Target, a DUF4440 domain-containing protein from Bacteria: MNRFYLIPSLFLVIMACSNNRSSDISSNDNIVNIDIQKKEVKNTLSKMWEAIEKNDMELYASFIHPDFTQFGESDSILRIGKGVEVNGIKDWLENSSDIHTEMIDAKVTINGNVAWIVYYWSDTGLTNGIQFKSKGKSTRIFVKENNKWLCIHGHYTLLP
Starting binder, the first baseline: VDPESPEAKAVIEARMLDGAAEAMAALGLPPPSEHVELRTVVRYEGDEPTLVSTYRDHDTGFAKRAQVTLSPLETLDDLRDAVKAVLSRPGSR

A model of the two together, with the target as the first chain:
Amino acid sequence: MNRFYLIPSLFLVIMACSNNRSSDISSNDNIVNIDIQKKEVKNTLSKMWEAIEKNDMELYASFIHPDFTQFGESDSILRIGKGVEVNGIKDWLENSSDIHTEMIDAKVTINGNVAWIVYYWSDTGLTNGIQFKSKGKSTRIFVKENNKWLCIHGHYTLLP
Amino acid sequence: VDPESPEAKAVIEARMLDGAAEAMAALGLPPPSEHVELRTVVRYEGDEPTLVSTYRDHDTGFAKRAQVTLSPLETLDDLRDAVKAVLSRPGSR
Repeated sequence: MNRFYLIPSLFLVIMACSNNRSSDISSNDNIVNIDIQKKEVKNTLSKMWEAIEKNDMELYASFIHPDFTQFGESDSILRIGKGVEVNGIKDWLENSSDIHTEMIDAKVTINGNVAWIVYYWSDTGLTNGIQFKSKGKSTRIFVKENNKWLCIHGHYTLLP
Repeated sequence: VDPESPEAKAVIEARMLDGAAEAMAALGLPPPSEHVELRTVVRYEGDEPTLVSTYRDHDTGFAKRAQVTLSPLETLDDLRDAVKAVLSRPGSR
């Protein structure tokens, strides 16, 4: 009984989609899916900064890939490790307040389960009783694993 | 104290180096070696002072030049804290 009803109905949908409709539907879904994924990547980066601003380091760490690497602002060497990144932010936040970061003119490219985002940024805050403001430009690489975008690499450039 | 005296310069330099050591620890990097160069200056471009810190450790090969626009510095502890703040920025923006 179930075998017969599933086969005819599923077979008709497959046959209708496997010709021009399947190709057109798949093409439209791919375009819409890419736009959704671009928004997801932008939102992921915003949520990473919001986690820092709220001092929610468990949430921040949840966006960082285990194989994370980065070139820091004007640093001469590659920095390796999720733990190094998460602990570095923790230490910074112990003596910081009023942290705010803005994303400017972000552009996302999606290629399968990999995405990169290029953007400008500005940040402000108070560290060790000292007010600061900075601006820069960055590239980040995200990979989608278990339906979640994880930051696997960052390259940040401090601007004057 | 005369800020141009060798004694005052040594105290200032030691305090800046303390800030750099705290920054290296916060970044998970080795402490300053015997062959570290640290230069910190305040630049005035427009209305807002900018602290520029240049760190180079010839033994480890690590170098960093960082800058941040600051509130005024009044004490040696402020200077240490400013050097730490400038050099320890996680740089993950």
The structures and the shifts in binding described below are a computational model's predictions; none of them was observed in an experiment.

### Step 1: Val68 to Ile

The change was Val68 to Ile, on the binder's third strand, and predicted binding was unchanged. Val68 had rested against the target's Phe132, and Ile68 did the same. The two side chains are both greasy and differ little in size, which probably explains the small effect. Elsewhere, the binder's Lys64 lost a side-chain hydrogen bond to the backbone of the target's Glu73, at no visible cost. The baseline stayed as it was.

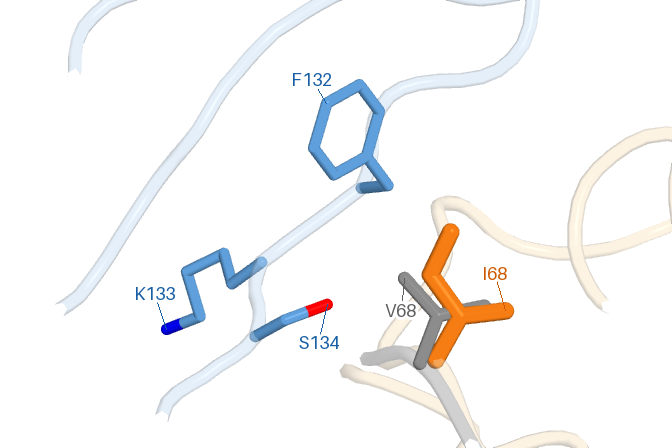
Val68 to Ile, with the old side chain in gray, the new one in orange and the target's Phe132, Lys133 and Ser134 in blue. Each close-up shows one of several predicted models, with close polar atoms joined by dashes; the text goes by what most predictions agree on, which may be fewer bonds.

### Step 2: Val68 to Trp and Pro90 to Tyr

Two changes were made together: Val68 to Trp on the third strand and Pro90 to Tyr in the loop near the binder's C-terminal end. The pair is a poorer predicted binder than the baseline, which was kept. In the baseline, Val68 lay on the target's Phe132, while Pro90 sat against Ile89 and Trp92. Neither new side chain was placed reliably, so its contacts cannot be read. Both replacements are much bulkier than the originals and may not have fitted the same spaces, but the step does not show which one did the harm.

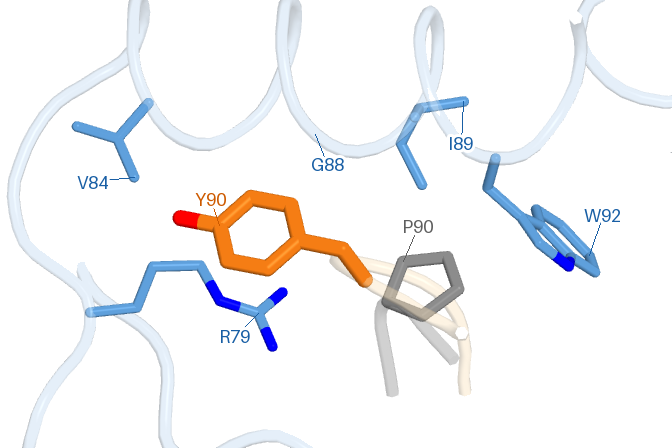
Pro90 to Tyr, drawn with the target's Arg79, Val84, Gly88, Ile89 and Trp92.

### Step 3: Leu29 to Trp and Arg93 to Tyr

Leu29 to Trp, in a loop, was combined with Arg93 to Tyr, at the binder's C-terminus. Predicted binding was reduced, and the baseline did not move. Leu29 had no lasting contact with the target. Arg93 had many: a salt bridge with Asp123, a hydrogen bond to Thr101, packing against Trp92, Thr101 and Trp121, and a backbone hydrogen bond to Tyr119. The model could not settle either new side chain. Tyrosine has no positive charge to offer Asp123, so the loss of Arg93 is the likelier cause, though the two changes were never separated.

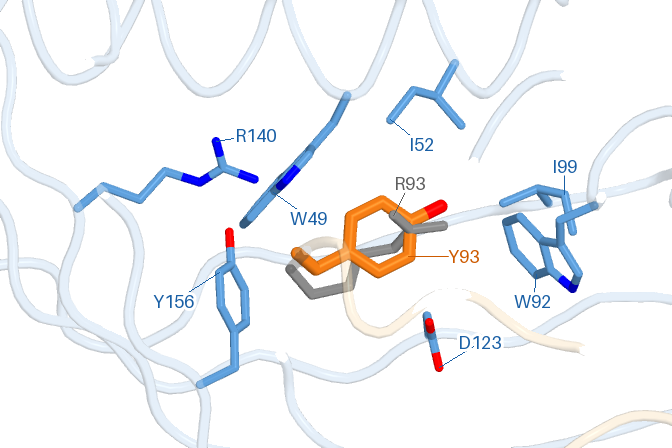
Arg93 to Tyr, drawn with target residues including Trp92, Asp123, Arg140 and Tyr156.

### Step 4: Phe62 to Leu

Phe62 to Leu, on the third strand, is expected to give a weaker binder, so the baseline was retained. The phenylalanine had packed against the target's Asp75 and Ile77. Leucine is also greasy, but it is smaller and lacks the aromatic ring, so it probably covers Ile77 less well. That remains tentative, because the position of Leu62 was uncertain in the model.

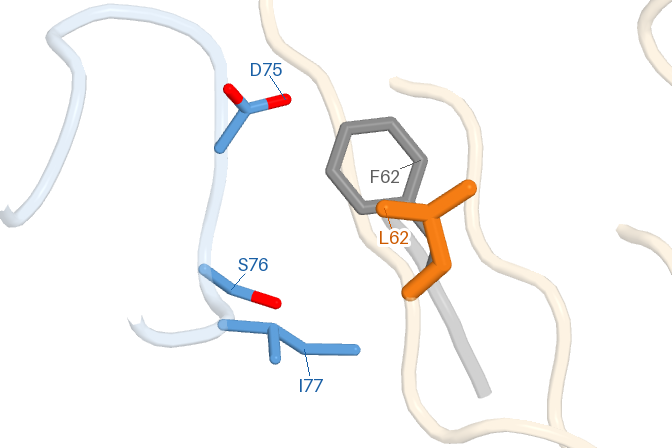
Phe62 to Leu, drawn with the target's Asp75, Ser76 and Ile77.

### Step 5: Leu27 to Glu

Leu27 to Glu, on the binder's first helix, is predicted to be helpful, and it became the new baseline. The contacts do not fully explain why. Leu27 had only grazed the target's Arg79, and Glu27 made no lasting contact of its own. An acidic side chain may simply suit the neighborhood of a positively charged arginine better than a greasy one. Nearby, the binder's Arg65 now paired backbone to backbone with Ser74, Lys64 lay against Ser74 instead of hydrogen-bonding to Glu73, and Asp78 came to rest on Ile130.

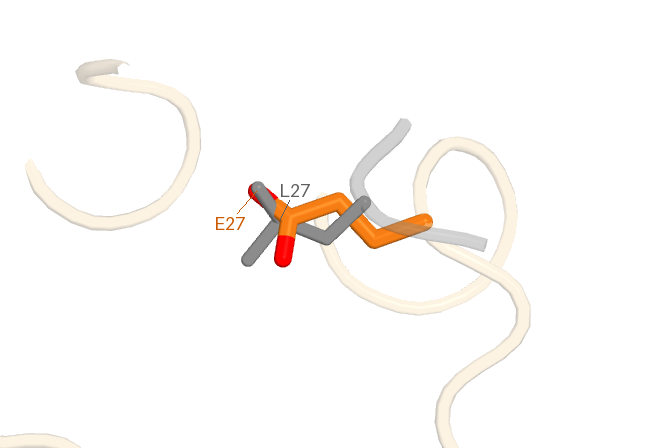
Leu27 to Glu on the first helix, where no target residue lies close enough to be drawn.

### Step 6: Arg65 to Lys and Gln67 to Ile

Arg65 to Lys and Gln67 to Ile, both on the third strand, were made together. The result is a far better predicted binder, and it replaced the baseline. Lys65 kept the backbone pairing with the target's Ser74 and the positive charge. The clearer difference was at position 67: glutamine had only brushed Leu158, Leu159 and Pro160, whereas isoleucine packed firmly against all three. A greasy side chain suits that greasy patch, which may account for much of the gain, although the two changes were not tested apart.

Other contacts shifted too. The binder's Glu45 gained a salt bridge with Lys135 and Arg89 settled on Trp92, while Leu70, Ser71 and Gly91 each lost a contact.

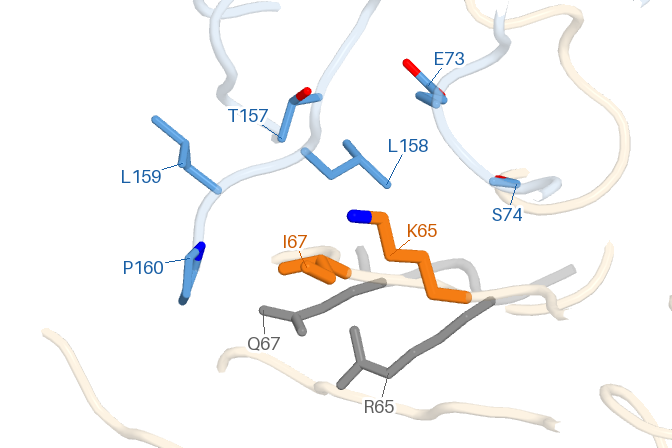
Arg65 to Lys and Gln67 to Ile, drawn with the target's Glu73, Ser74, Thr157, Leu158, Leu159 and Pro160.

### Step 7: Ala23 to Lys

Ala23 to Lys, on the first helix, is predicted to be very harmful, and the baseline held. Ala23 had made no lasting contact, and the new lysine had no dependable position. The target offers Asp75 here, but also Arg79, and the binder's own Lys64 was already bridged to Asp75. One more positive charge in this spot may have been too many.

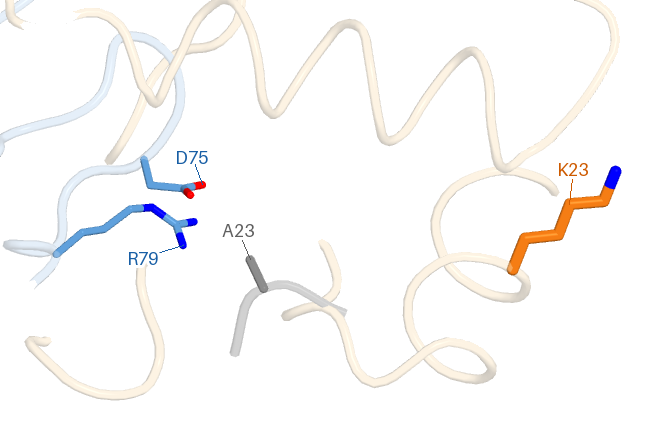
Ala23 to Lys, drawn with the target's Asp75 and Arg79.

### Step 8: Lys64 to Gly

Lys64 to Gly, on the third strand, left predicted binding about the same, and the baseline was not replaced. This was striking, because the change removed a salt bridge with the target's Asp75 and left only a faint touch on Ser74 and Asp75. Lys64 had also sat near Arg79, which carries the same charge. That repulsion may have offset much of what the salt bridge gave.

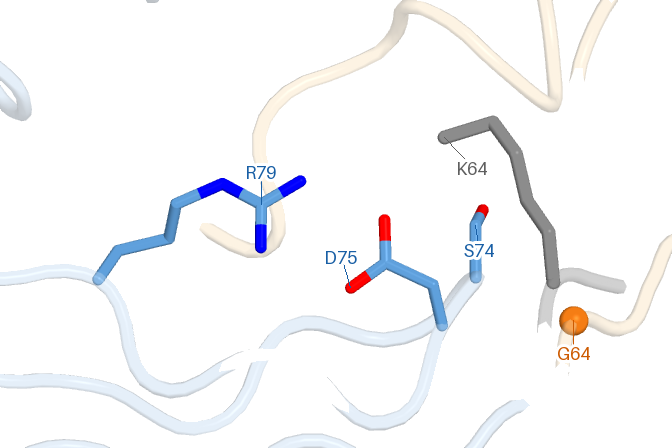
Lys64 to Gly, drawn with the target's Ser74, Asp75 and Arg79.

### Step 9: Ala23 to Lys and Lys64 to His

Ala23 to Lys was tried again, this time alongside Lys64 to His. The pair is expected to be a stronger binder, and it became the baseline. Lys23 now formed a salt bridge with the target's Asp75 and a hydrogen bond to Ser74, while His64 still packed against Asp75.

Set beside step 7, the result shows that the same lysine at position 23 can be predicted harmful or useful depending on its neighbor. The likely reason is charge: histidine is usually less positive than lysine, leaving Asp75 to Lys23. Histidine was not tried without Lys23, so its own contribution is unknown.

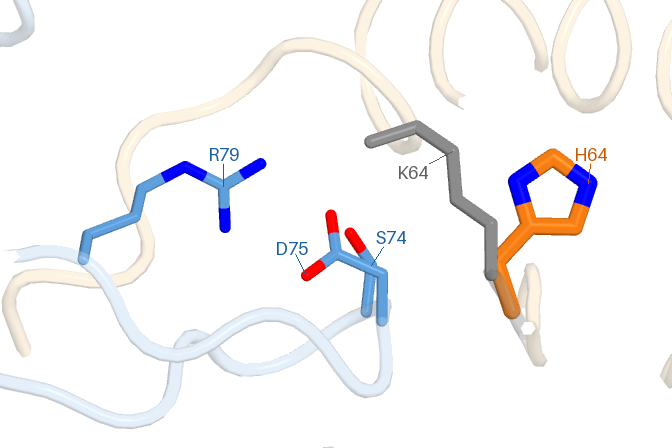
Lys64 to His, drawn with the target's Ser74, Asp75 and Arg79.

### Step 10: Ala63 to Lys and Ile67 to Val

Ala63 to Lys and Ile67 to Val, both on the third strand, came together and sharply reduced predicted binding. The baseline remained. Ala63 had paired backbone to backbone with the target's Ser76; Lys63 kept only a single backbone hydrogen bond to it. Val67 still reached Leu158 but no longer Leu159 or Pro160, as might be expected of a smaller side chain. Phe62 also came away from Ile77, and His64 from Asp75. The damage cannot be assigned to one change.

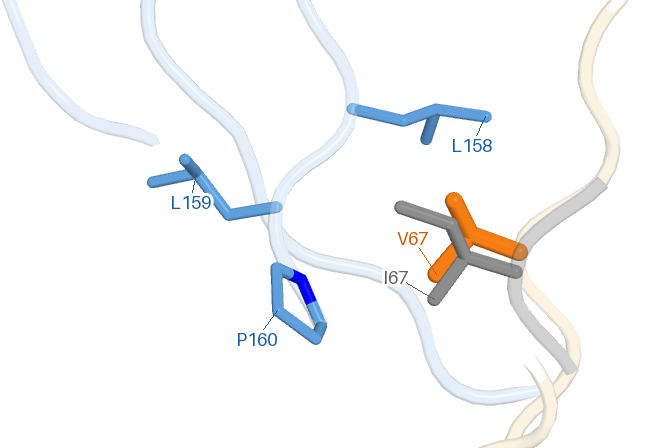
Ile67 to Val, drawn with the target's Leu158, Leu159 and Pro160.

### Step 11: Lys23 to Ala and Ile67 to Glu

Lys23 to Ala, on the first helix, was joined to Ile67 to Glu, on the third strand. This is a far poorer predicted binder, and the baseline stood. Lys23 had been bonded to the target's Ser74 and Asp75, and alanine can replace neither bond. Ile67 had covered Leu158, Leu159 and Pro160, where a charged glutamate is a poor match. Both losses plausibly counted, but the new side chains were not placed reliably and their shares are unknown.

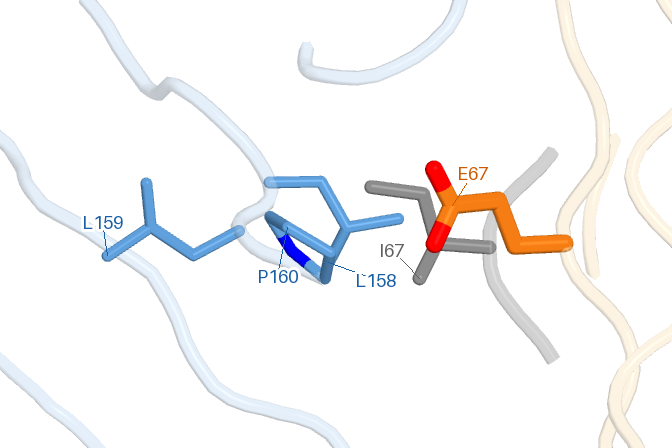
Ile67 to Glu, drawn with the target's Leu158, Leu159 and Pro160.

### Step 12: Asp81 to Ser

Asp81 to Ser, on the second helix, is predicted to be harmless, and the baseline was left alone. By this stage Asp81 only skimmed the target's Ile130, and Ser81 did the same. With so little contact before or after, there was probably little to lose.

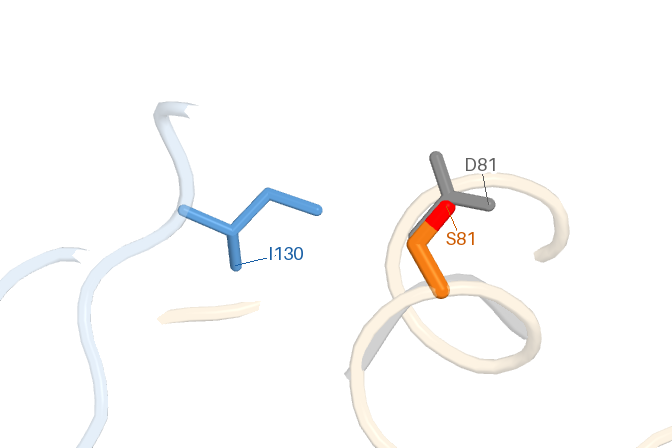
Asp81 to Ser, drawn with the target's Ile130.

### Step 13: Leu73 to Phe and Ala85 to Ile

Leu73 to Phe, in a loop, and Ala85 to Ile, on the second helix, were made together and are predicted to be very harmful. The baseline was kept. Ile85 actually gained contact, touching the target's Ile130 as well as Thr127, but Phe73 lost the light touch that Leu73 had on Ile130 and Gln131. Further away, Arg43 left Pro160, Pro72 left Gln131, and Thr69 lost its hydrogen bond to the backbone of Lys133. The added bulk may have pushed the binder out of its earlier fit, though which change was responsible is unclear.

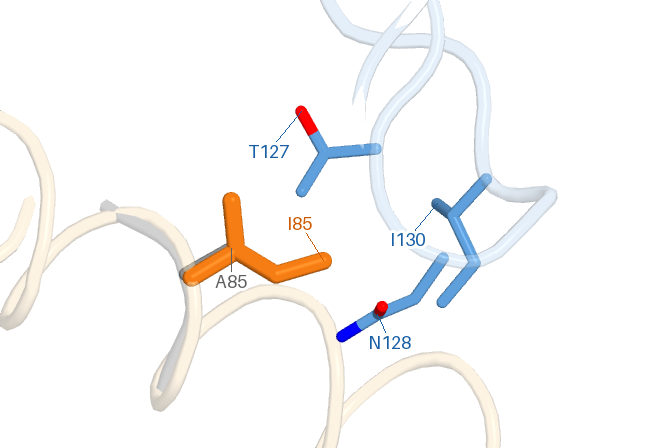
Ala85 to Ile, drawn with the target's Thr127, Asn128 and Ile130.

### Step 14: Glu48 to Phe

Glu48 to Phe, on the second strand, reduced predicted binding, so the baseline did not change. Glu48 had formed a salt bridge with the target's Lys133; Phe48 has no charge to offer and made no lasting contact. Glu45 also lost its salt bridge with Lys135, and Arg93 its packing on Trp92.

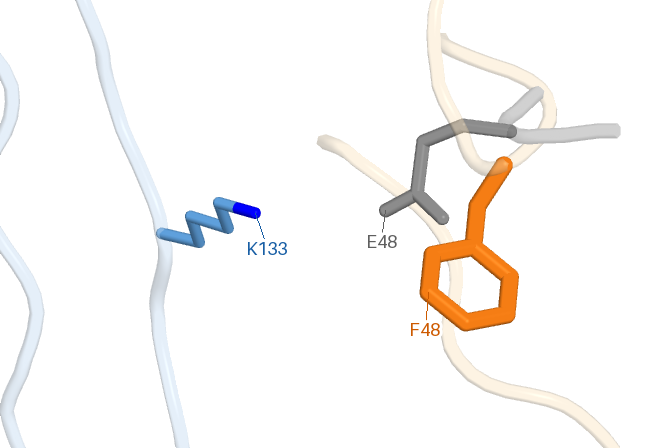
Glu48 to Phe, drawn with the target's Lys133.

### Step 15: Ser71 to Asn

With Ser71 to Asn, in a loop, predicted binding stayed about level, and so did the baseline. Ser71 had barely met the target's Lys133, and Asn71 did not hold on to it. Swapping one small polar side chain for another at such a thin contact probably matters little.

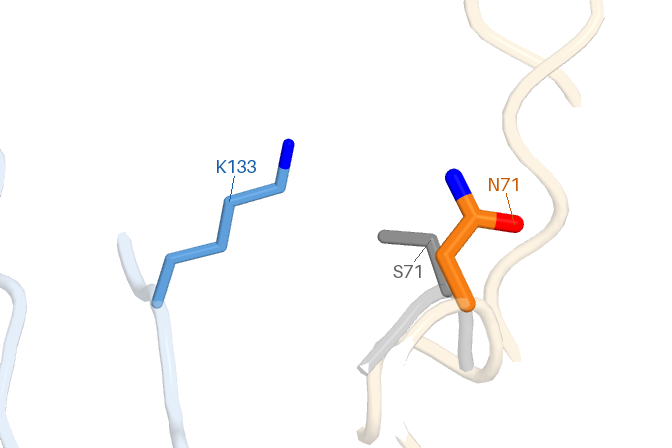
Ser71 to Asn, drawn with the target's Lys133.

### Step 16: Thr69 to Trp

Thr69 to Trp, on the third strand, is a better predicted binder and became the baseline. Thr69 had made a side-chain hydrogen bond to the backbone of the target's Lys133. Trp69 gave that up but packed across Gln131, Phe132 and Lys133. The broad aromatic surface probably repaid the lost bond. Lys65 also came to rest on Leu158.

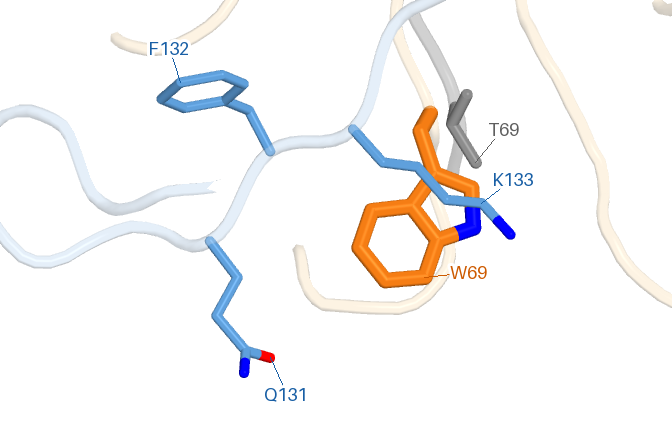
Thr69 to Trp, drawn with the target's Gln131, Phe132 and Lys133.

### Step 17: Glu45 to Asp

Glu45 to Asp, on the first strand, made no real difference to predicted binding, and the baseline was not replaced. The salt bridge with the target's Lys135 faded to a light touch, perhaps because aspartate is shorter. Its loss without penalty suggests that this bridge contributes little.

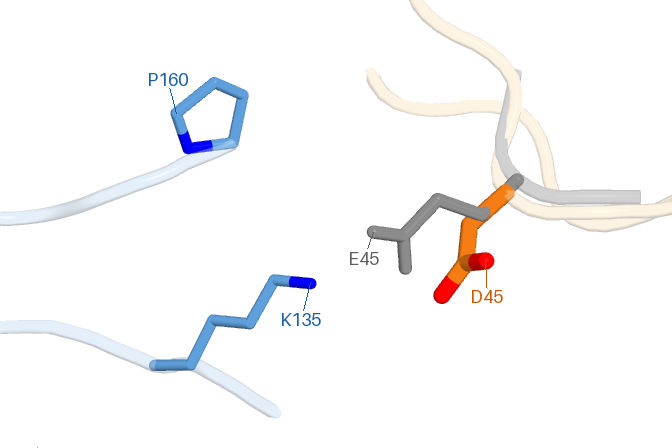
Glu45 to Asp, drawn with the target's Lys135 and Pro160.

### The best design

The best design is the one from step 16. It carries Ala23 to Lys, Leu27 to Glu, Lys64 to His, Arg65 to Lys, Gln67 to Ile and Thr69 to Trp, and it is a far better predicted binder than the starting design.

Final binder: VDPESPEAKAVIEARMLDGAAEKMAAEGLPPPSEHVELRTVVRYEGDEPTLVSTYRDHDTGFAHKAIVWLSPLETLDDLRDAVKAVLSRPGSR

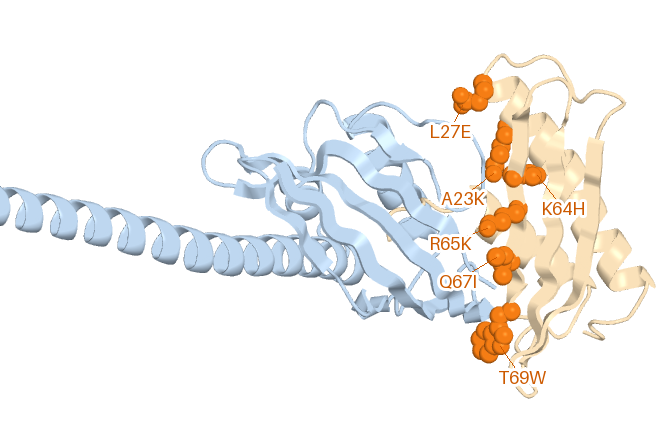
The whole final complex, with the target in pale blue, the binder in pale orange and the side chains that differ from the start as orange spheres.

### What this target wants from a binder

The predictions favor a binder whose third strand carries much of the interface. Position 67 should be greasy and large enough to cover the target's Leu158, Leu159 and Pro160; isoleucine did this, while valine and glutamate each appeared in much poorer pairs. Position 69 favors a broad aromatic side chain over Gln131, Phe132 and Lys133. Position 62 favors phenylalanine over leucine against Ile77. Position 63 is best left as alanine, whose backbone pairs with Ser76, though lysine there was tested only alongside another change.

Around Asp75 and Arg79, charge needs balance. A lysine at position 23 is favored when position 64 is histidine, but not when it is lysine. Glutamate is favored over leucine at position 27, for reasons the contacts leave partly open.

At the C-terminal end, Arg93 meets Asp123 and a cluster of aromatic residues, and Pro90 lies on Ile89 and Trp92. Both seem worth keeping, though each was replaced only as part of a pair. Glu48, facing Lys133, is favored over phenylalanine.

Positions 45, 71 and 81 tolerated the mild swaps tried, as did position 68 with isoleucine, so they offer room for other needs. What to avoid is a charge set against the Leu158 to Pro160 patch, extra positive charge crowded near Arg79, and added bulk at positions 73 and 85 together.